# Shaping a minibinder for a DUF6917 protein

The target, a DUF6917 domain-containing protein from unclassified Candidatus Bathyarchaeota: MSKSPYDTTKITPSLYGNRSPVEGKVVAILHVSFKDRGLKLIDTKSRAVLRHEIHEIMITDEKKAAPGGGADRVAAVAFFEITRGGLIVTGDAVTAAGHKIGDLVGYDENHMPNHLGIILYAPTLDEPTLAVGDKIAFRRPN

The starting design, a 65-residue minibinder: SFFQEFYELWDQVRDPGLKQALQKAWQDWLRDIAEVAQGGLNEEELEKAREKFKDDVQEVLKQFQ

Predicted structure:
């Protein structure tokens, strides 16, 4: 494992330390967007996800999106299957096919049933180019 | 897209019976794509699952006219 991206002489280990990345694969492309969805992000910063679970990736361009906050401008981009489970945490960098698609900023459980909505911040709502089968990864930022 | 229409429909429906029926169609689709993903993510099977979901939603709406 490469060294931590932080100066470890000045940073205490966090609860979330360096961990193995959570991974998944895209199983559906949604092409959904709203200007005023009214998402209310749950208070928690982290979620455990298990292999084979199906979850939704959404993006927002609202910098204020955070646990306990909200998001109105959102795009629902894709469903993906977890292929390697673990803990996902706000602040994680999220990539698809090796390209960053956003930073994890919170979760939605209130708008669509039976799955977790994972909300990413991106500077634009332009939908990232994804294909079924693309690898999704969640990593602590460098 | 059909998903855009479904999300908008889901947000607007107030009737508990219709909401529950739409939820079942949604749950069935999520289960179907999970099974396809575990079986190798065959695109033809994913398309079949999406078409079934579309048909299920249309049948639910017809039932609740």
């Amino acid at each position: 494992m490469s060294k931590s991206p932080y100066d470890t002489t000045k940073i205490t280990p966090s609860l979330y330390g360096n961990r193995s990345p959570v991974e998944g694969k895209v199983v559906a492309i949604l092409h959904v967007s709203f200007k005023d969805r009214g998402l209310k992000l749950i208070d928690t910063k982290s979620r455990a996800v298990l292999r084979h679970e199906i979850h939704e990736i959404m993006i927002t361009d609202e910098k204020k999106a955070a646990p306990g906050g909200g998001a109105d401008r959102v795009a629902a981009v894709a469903f993906f299957e977890i292929t390697r489970g673990g803990l996902i945490v706000t602040g994680d960098a999220v990539t698809a096919a090796g390209h960053k698609i956003g930073d994890l900023v919170g979760y939605d459980e209130n708008h669509m049933p039976n799955h977790l909505g994972i909300i990413l911040y991106a500077p634009t709502l332009d939908e990232p180019t994804l294909a079924v089968g693309d690898k999704i990864a969640f990593r602590r930022p460098n | 897209s059909f998903f855009q229409e479904f999300y908008e429909l889901w947000d607007q429906v107030r009737d508990p019976g219709l909401k529950q029926a739409l939820q079942k169609a949604w749950q069935d689709w999520l289960r179907d794509i999970a099974e396809v993903a575990q079986g190798g993510l065959n695109e033809e099977e994913l398309e079949k699952a999406r078409e079934k979901f579309k048909d299920d939603v249309q049948e639910v709406l017809k039932q609740f006219q």

The site spans strands and neighboring loops. The binder's first helix lies against target Val32, Phe34, Arg37 and Glu56. Its second crosses target Val27, Ile54 and Phe79, and both touch the target loop running from His111 to His115.

Every structure and binding change here comes from a computer prediction of the variant's interface, with nothing measured. Each round makes swaps in the current lead, the best design so far.

## Round 1

What is the expected effect of swapping glutamine 4 to histidine, aspartate 11 to asparagine and alanine 34 to lysine?

Result: Binding is expected to fall sharply, so the starting design stays.

In the lead, Gln4 hydrogen-bonds to the backbone of target Ser33, Asp11 forms a salt bridge with target Arg37, and Ala34 rests on target Ile54. The variant has no reliable pose. Removing the bridge's negative charge could hurt, as could putting a long, charged lysine against a hydrophobic residue.

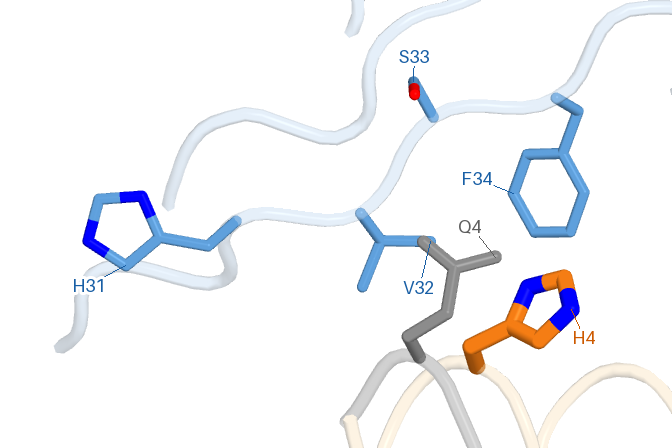
Glutamine 4 to histidine near target Val32 and Ser33, with the old side chain gray, the new one orange and the target's residues blue. These views use one predicted model apiece and draw its polar contacts as dashes; the text counts only contacts that most of the models share.

## Round 2

Does swapping serine 1 to asparagine and glutamate 8 to asparagine tend to improve or spoil predicted binding?

Result: It tends to improve it, and both swaps join the lead.

Asn1 keeps serine's hydrogen bonding to the backbone of target Leu30 and His31. Asn8 only grazes target Phe34, which Glu8 lay against. The contacts don't explain the gain.

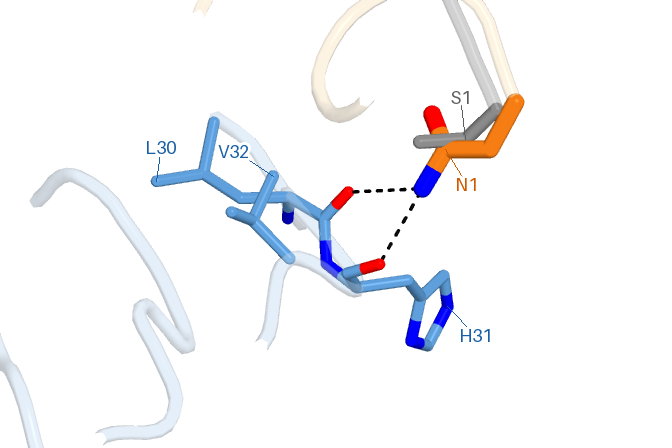
Serine 1 to asparagine beside target Leu30, His31 and Val32.

## Round 3

Does swapping phenylalanine 3 to threonine, phenylalanine 6 to leucine and glutamate 43 to tyrosine compromise predicted binding?

Result: Yes, severely. The current lead stays.

Phe3 normally covers target Leu30 and Phe6 covers target Met112, while Glu43 hardly reaches target Val132. No dependable pose emerges. Smaller side chains may leave the first helix short of hydrophobic surface, though Tyr43 could contribute too.

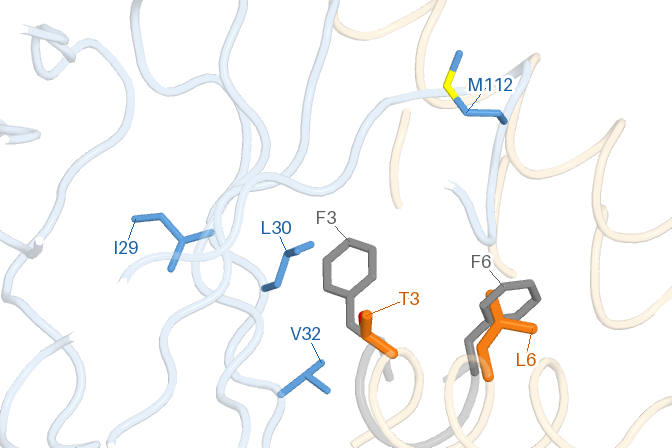
Phenylalanine 3 to threonine and phenylalanine 6 to leucine, with target Leu30 and Met112.

## Round 4

True or false: swapping tryptophan 26 to methionine, glutamate 43 to leucine and glutamate 44 to lysine loosens predicted binding.

Result: False; the model has it binding more tightly. This variant becomes the lead.

Met26 keeps tryptophan's packing on target Phe79 and Met112 but gives up target His115 and Pro113, including a backbone hydrogen bond. Leu43 now settles against target Val132, plausibly a better partner for leucine than for a charged glutamate. Position 44 stays clear of the target.

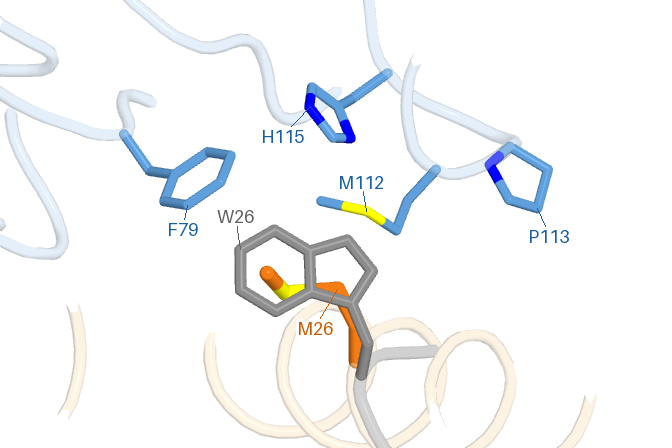
Tryptophan 26 to methionine among target Phe79, Met112, Pro113 and His115.

## Round 5

What should we expect from swapping phenylalanine 3, phenylalanine 6 and tyrosine 7 all to leucine?

Result: Much weaker predicted binding, so the lead holds.

Besides the phenylalanine rings, this removes Tyr7, which nestles among target Val32, Phe34, Arg37 and Ala76 and hydrogen-bonds to target Glu56. Leucine is hydrophobic but offers neither a flat ring nor a hydroxyl. The model cannot place the variant with confidence.

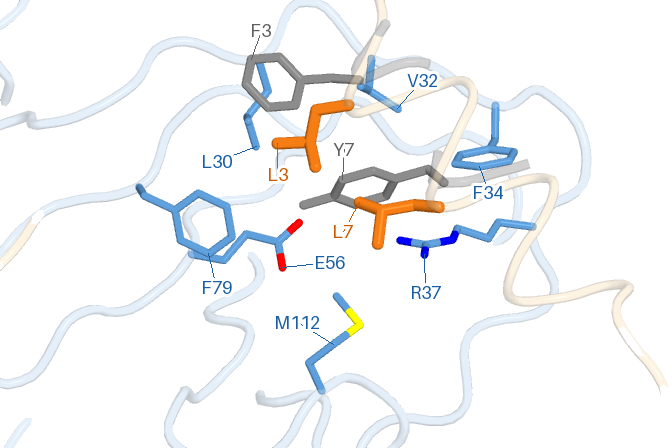
Tyrosine 7 and phenylalanine 3 to leucine, laid onto the earlier pose, with target Leu30, Phe34 and Glu56.

## Round 6

Does swapping glutamine 4 to alanine and alanine 37 to valine tend to help or harm in the model?

Result: It harms predicted binding greatly, and neither swap is kept.

Ala4 still touches target Val32 but cannot hydrogen-bond to target Ser33. Val37 packs against target Lys25 and Val27, yet Ala37's backbone hydrogen bond to that lysine disappears. Binder Tyr7 also loses some packing. The extra hydrophobic contact apparently cannot offset these losses.

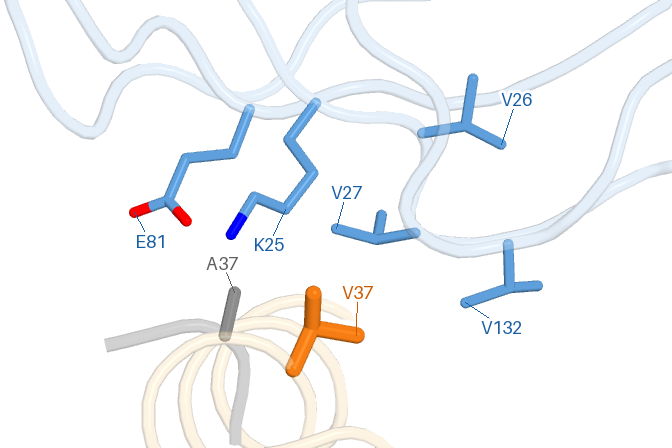
Alanine 37 to valine next to target Lys25, Val27 and Glu81.

## Round 7

Is modelled binding compromised by swapping leucine 30 to methionine, glutamine 38 to leucine and leucine 46 to isoleucine?

Result: Yes, heavily. The lead is unchanged.

Met30 keeps leucine's contacts with target Phe79 and His115 and adds target Ile54 and Asn114, while binder Ala34 loses its contact with that isoleucine. Leu38 only brushes target His52, where Gln38 packed, and position 46 remains marginal. These modest changes don't readily explain so large a drop.

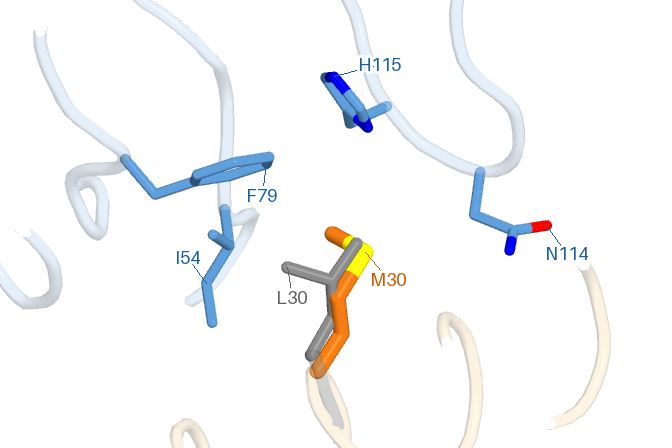
Leucine 30 to methionine among target Ile54, Phe79, Asn114 and His115.

## Round 8

True or false: swapping aspartate 11 to asparagine and leucine 41 to phenylalanine weakens predicted binding.

Result: True, by a wide margin. Both swaps are dropped.

Neutral Asn11 reduces the salt bridge with target Arg37 to a hydrogen bond. In the binder's loop, Phe41 keeps target Val132 but trades target Val27 for Lys25 and Gly133. Binder Ala37 loses its backbone hydrogen bond, perhaps crowded by the ring.

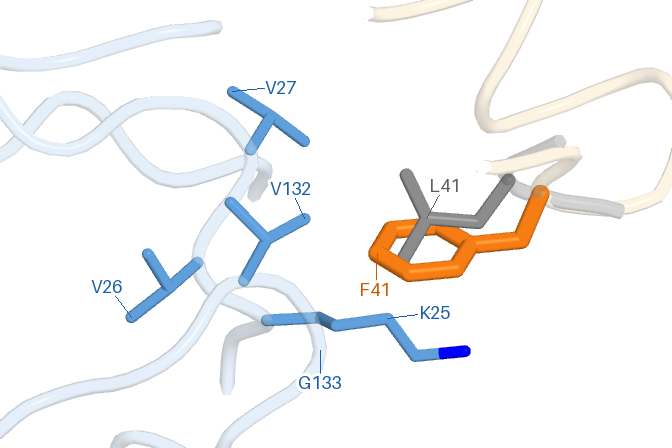
Leucine 41 to phenylalanine near target Lys25, Val27, Val132 and Gly133.

## Round 9

How is binding expected to respond to swapping phenylalanine 3 to histidine, phenylalanine 6 to proline and leucine 30 to arginine?

Result: It is expected to diminish drastically, so the lead stays.

The binder adopts a different pose. His3 and Arg30 find no lasting partners, and Pro6 leaves target Met112, merely skimming target Ile29. Proline tends to disrupt helices, and charged arginine seems ill suited to leucine's place on target Phe79.

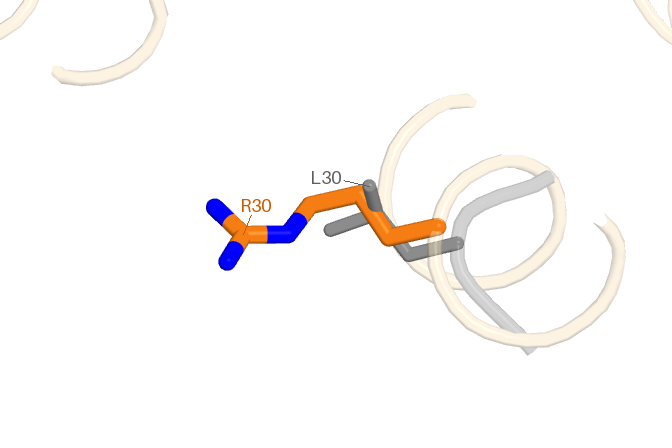
Leucine 30 to arginine, with the old binder laid onto the new pose and no target residue close enough to draw.

## Round 10

Does swapping aspartate 11 to glutamate, leucine 30 to tyrosine and leucine 46 to phenylalanine improve or spoil predicted binding?

Result: It spoils it badly, and nothing carries forward.

There is no trustworthy pose to inspect. Glutamate keeps the charge that pairs with target Arg37 but changes its reach. Rings may be too bulky at position 30, against target Phe79, or at position 46, on the fringe near target Val132.

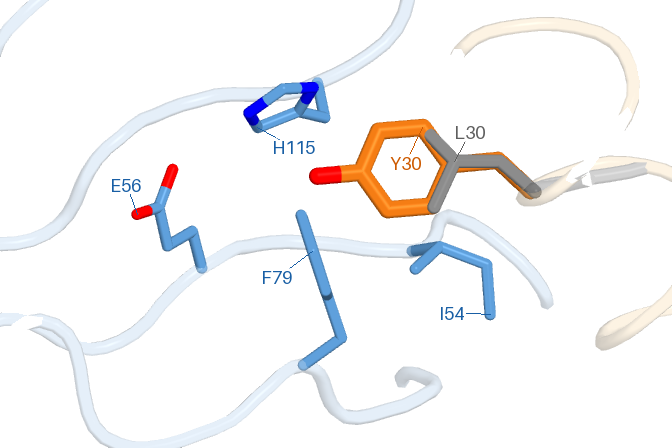
Leucine 30 to tyrosine, laid onto the earlier pose, with target Ile54, Glu56, Phe79 and His115.

## Round 11

Does swapping tryptophan 10 to serine and glutamine 38 to tyrosine undermine predicted binding?

Result: Yes, substantially. The current lead stands.

Trp10 lies against target His111 and Met112, whereas little Ser10 scarcely reaches the methionine. Binder Gln23 and Met26 lose contacts with the same loop. Tyr38 still packs on target His52, so the missing tryptophan is the likelier cause, though it isn't tested alone.

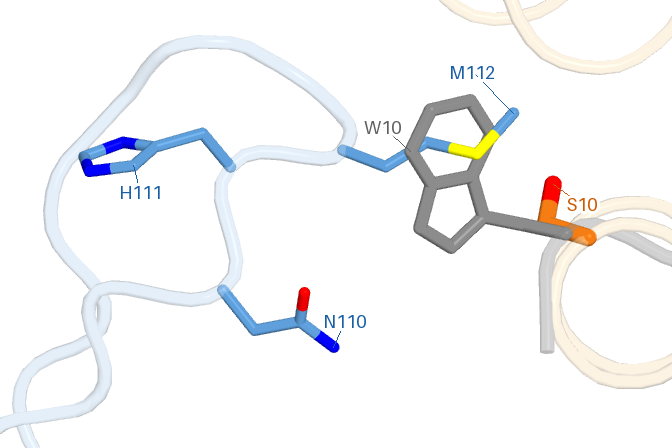
Tryptophan 10 to serine beside target Asn110, His111 and Met112.

## Round 12

True or false: with tyrosine 7 swapped to glutamine and glutamine 38 to tyrosine, the design is predicted to bind less tightly.

Result: True, far less tightly in the model. The lead remains.

The variant finds no convincing pose. Glutamine could hydrogen-bond to target Glu56 but lacks the ring that rests on target Val32 and Phe34. Tyr38, also present in round 11, may share the blame.

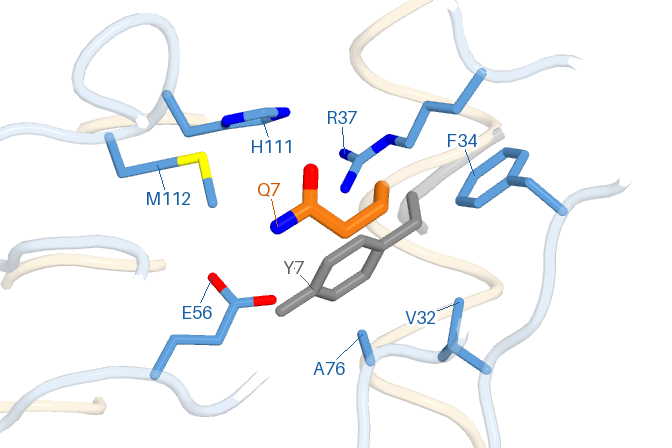
Tyrosine 7 to glutamine, laid onto the earlier pose, with target Val32, Phe34, Arg37 and Glu56.

## Round 13

What is the expected effect of swapping tryptophan 29 to phenylalanine and isoleucine 33 to leucine?

Result: It is expected to enhance binding, and the pair enters the lead.

Phe29 stays on target Phe79 while releasing target Ala28. One helical turn along, Leu33 keeps target Val27 and also reaches Phe79. Binder Leu30 gains contact with target Asn114. A smaller ring and a differently branched neighbor may fit together better on this hydrophobic patch.

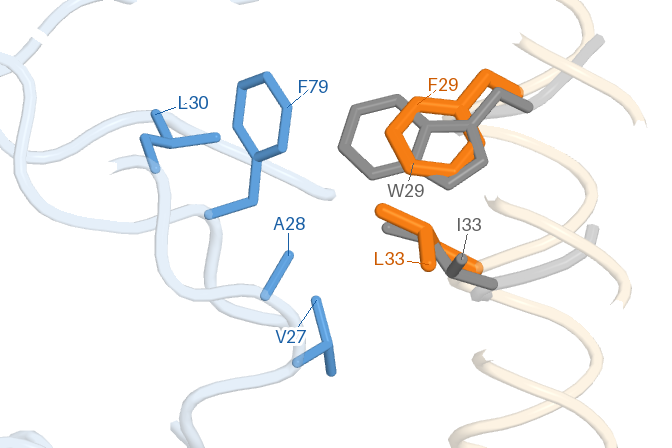
Isoleucine 33 to leucine and tryptophan 29 to phenylalanine, with target Val27, Ala28 and Phe79.

## Round 14

Does swapping phenylalanine 3 to glutamate, tyrosine 7 to histidine and leucine 46 to methionine tend to help or hurt?

Result: It hurts predicted binding considerably, so the lead holds.

The pose is too uncertain to read. Glu3 would put a charge against hydrophobic target Leu30, and histidine may be too short to replace tyrosine's bond to target Glu56. Replacing Leu46, which now packs on target Val132, could also matter.

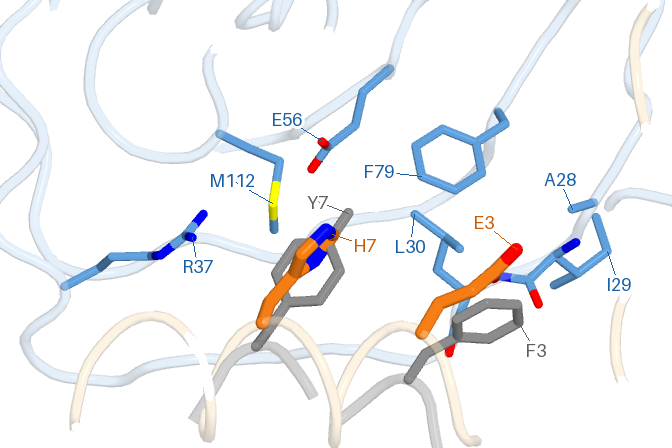
Tyrosine 7 to histidine and phenylalanine 3 to glutamate, laid onto the earlier pose, with target Leu30, Arg37 and Glu56.

## Round 15

Does swapping glutamine 23 to histidine and phenylalanine 29 to alanine compromise modelled binding?

Result: Yes, markedly. Neither swap is kept.

His23 still touches target Asn114, but hydrogen-bonds to the backbone of target Pro113 instead. Ala29 no longer reaches target Phe79. The pose shifts, and binder Leu30 and Leu33 shed contacts, suggesting that the ring helps seat the second helix.

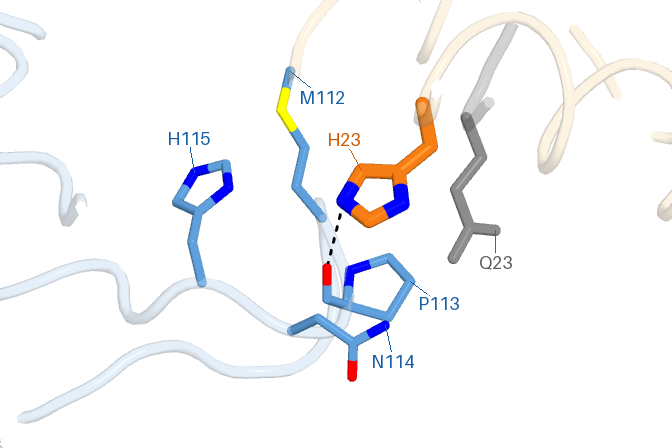
Glutamine 23 to histidine beside target Met112, Pro113, Asn114 and His115.

## Round 16

True or false: swapping lysine 54 to arginine and aspartate 55 to glutamine loosens predicted binding.

Result: False; modelled binding is roughly equal, and the lead stays.

Both positions lie on the third helix, without consistent target contact before or after, which probably explains the tolerance.

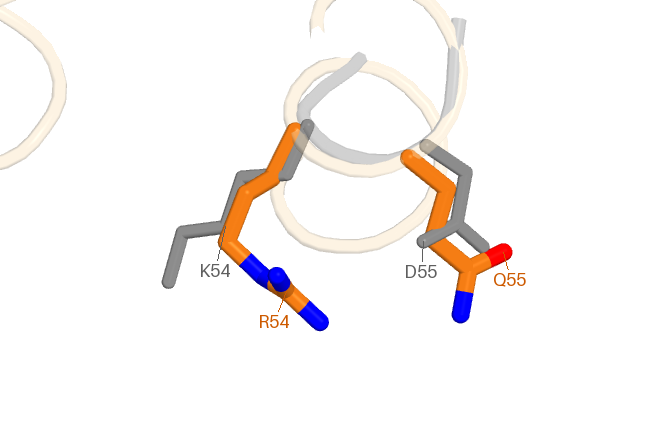
Lysine 54 to arginine and aspartate 55 to glutamine, with no target residue near enough to draw.

## Round 17

What should we expect from swapping leucine 30 to isoleucine and lysine 54 to arginine?

Result: Essentially no effect on predicted binding. The lead is retained.

Ile30 keeps target Phe79 and exchanges target Asn114 and His115 for Ile54, while binder Arg54 stays off the interface. A branched hydrophobic residue of leucine's size seems to serve about as well.

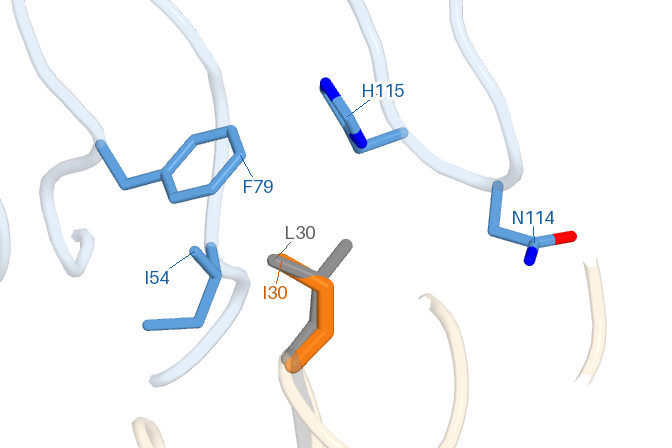
Leucine 30 to isoleucine among target Ile54, Phe79, Asn114 and His115.

## Round 18

Does swapping glutamine 12 to asparagine and glycine 39 to alanine improve or spoil predicted binding?

Result: It seems to do neither, so the lead stays.

Neither position holds the target in either version. Binder Gln27 picks up contact with target Asn114, to no evident benefit.

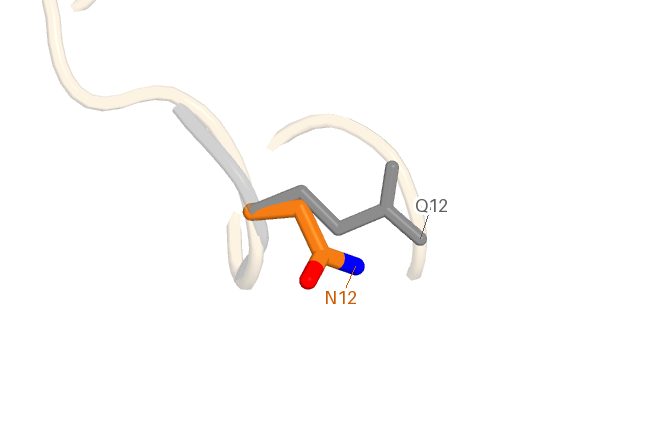
Glutamine 12 to asparagine, with no target residue within drawing range.

## What this target wants

The best design, from round 13, is: NFFQEFYNLWDQVRDPGLKQALQKAMQDFLRDLAEVAQGGLNLKELEKAREKFKDDVQEVLKQFQ

It combines the swaps of rounds 2, 4 and 13. Its modelled interface is confident, and its predicted binding is far better than the starting design's.

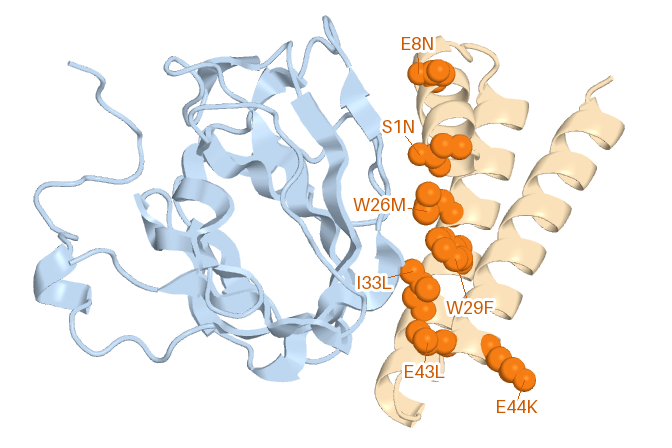
The final complex, with the target pale blue, the binder pale orange and side chains that differ from the start as orange spheres.

Because the swaps came in groups, individual preferences are inferences. On the first helix, the predictions favor aromatic side chains: Phe3 on target Leu30, Phe6 and Trp10 on target Met112, and Tyr7 among target Val32, Phe34 and Glu56. They also favor keeping Gln4 for its hydrogen bond to target Ser33 and Asp11 for its salt bridge with target Arg37.

On the second helix, they favor moderately sized hydrophobic residues around target Phe79: Met26, Phe29, leucine or isoleucine at 30, and Leu33. Small alanines at 34 and 37 appear to suit the close approach to the target's strands, with Gln38 against target His52. Leucines at 41, 43 and 46 cover target Val132.

The predictions argue against shrinking the first helix's rings, stripping position 29 to alanine, putting charges against hydrophobic patches, or adding bulk at 30, 37 and 41.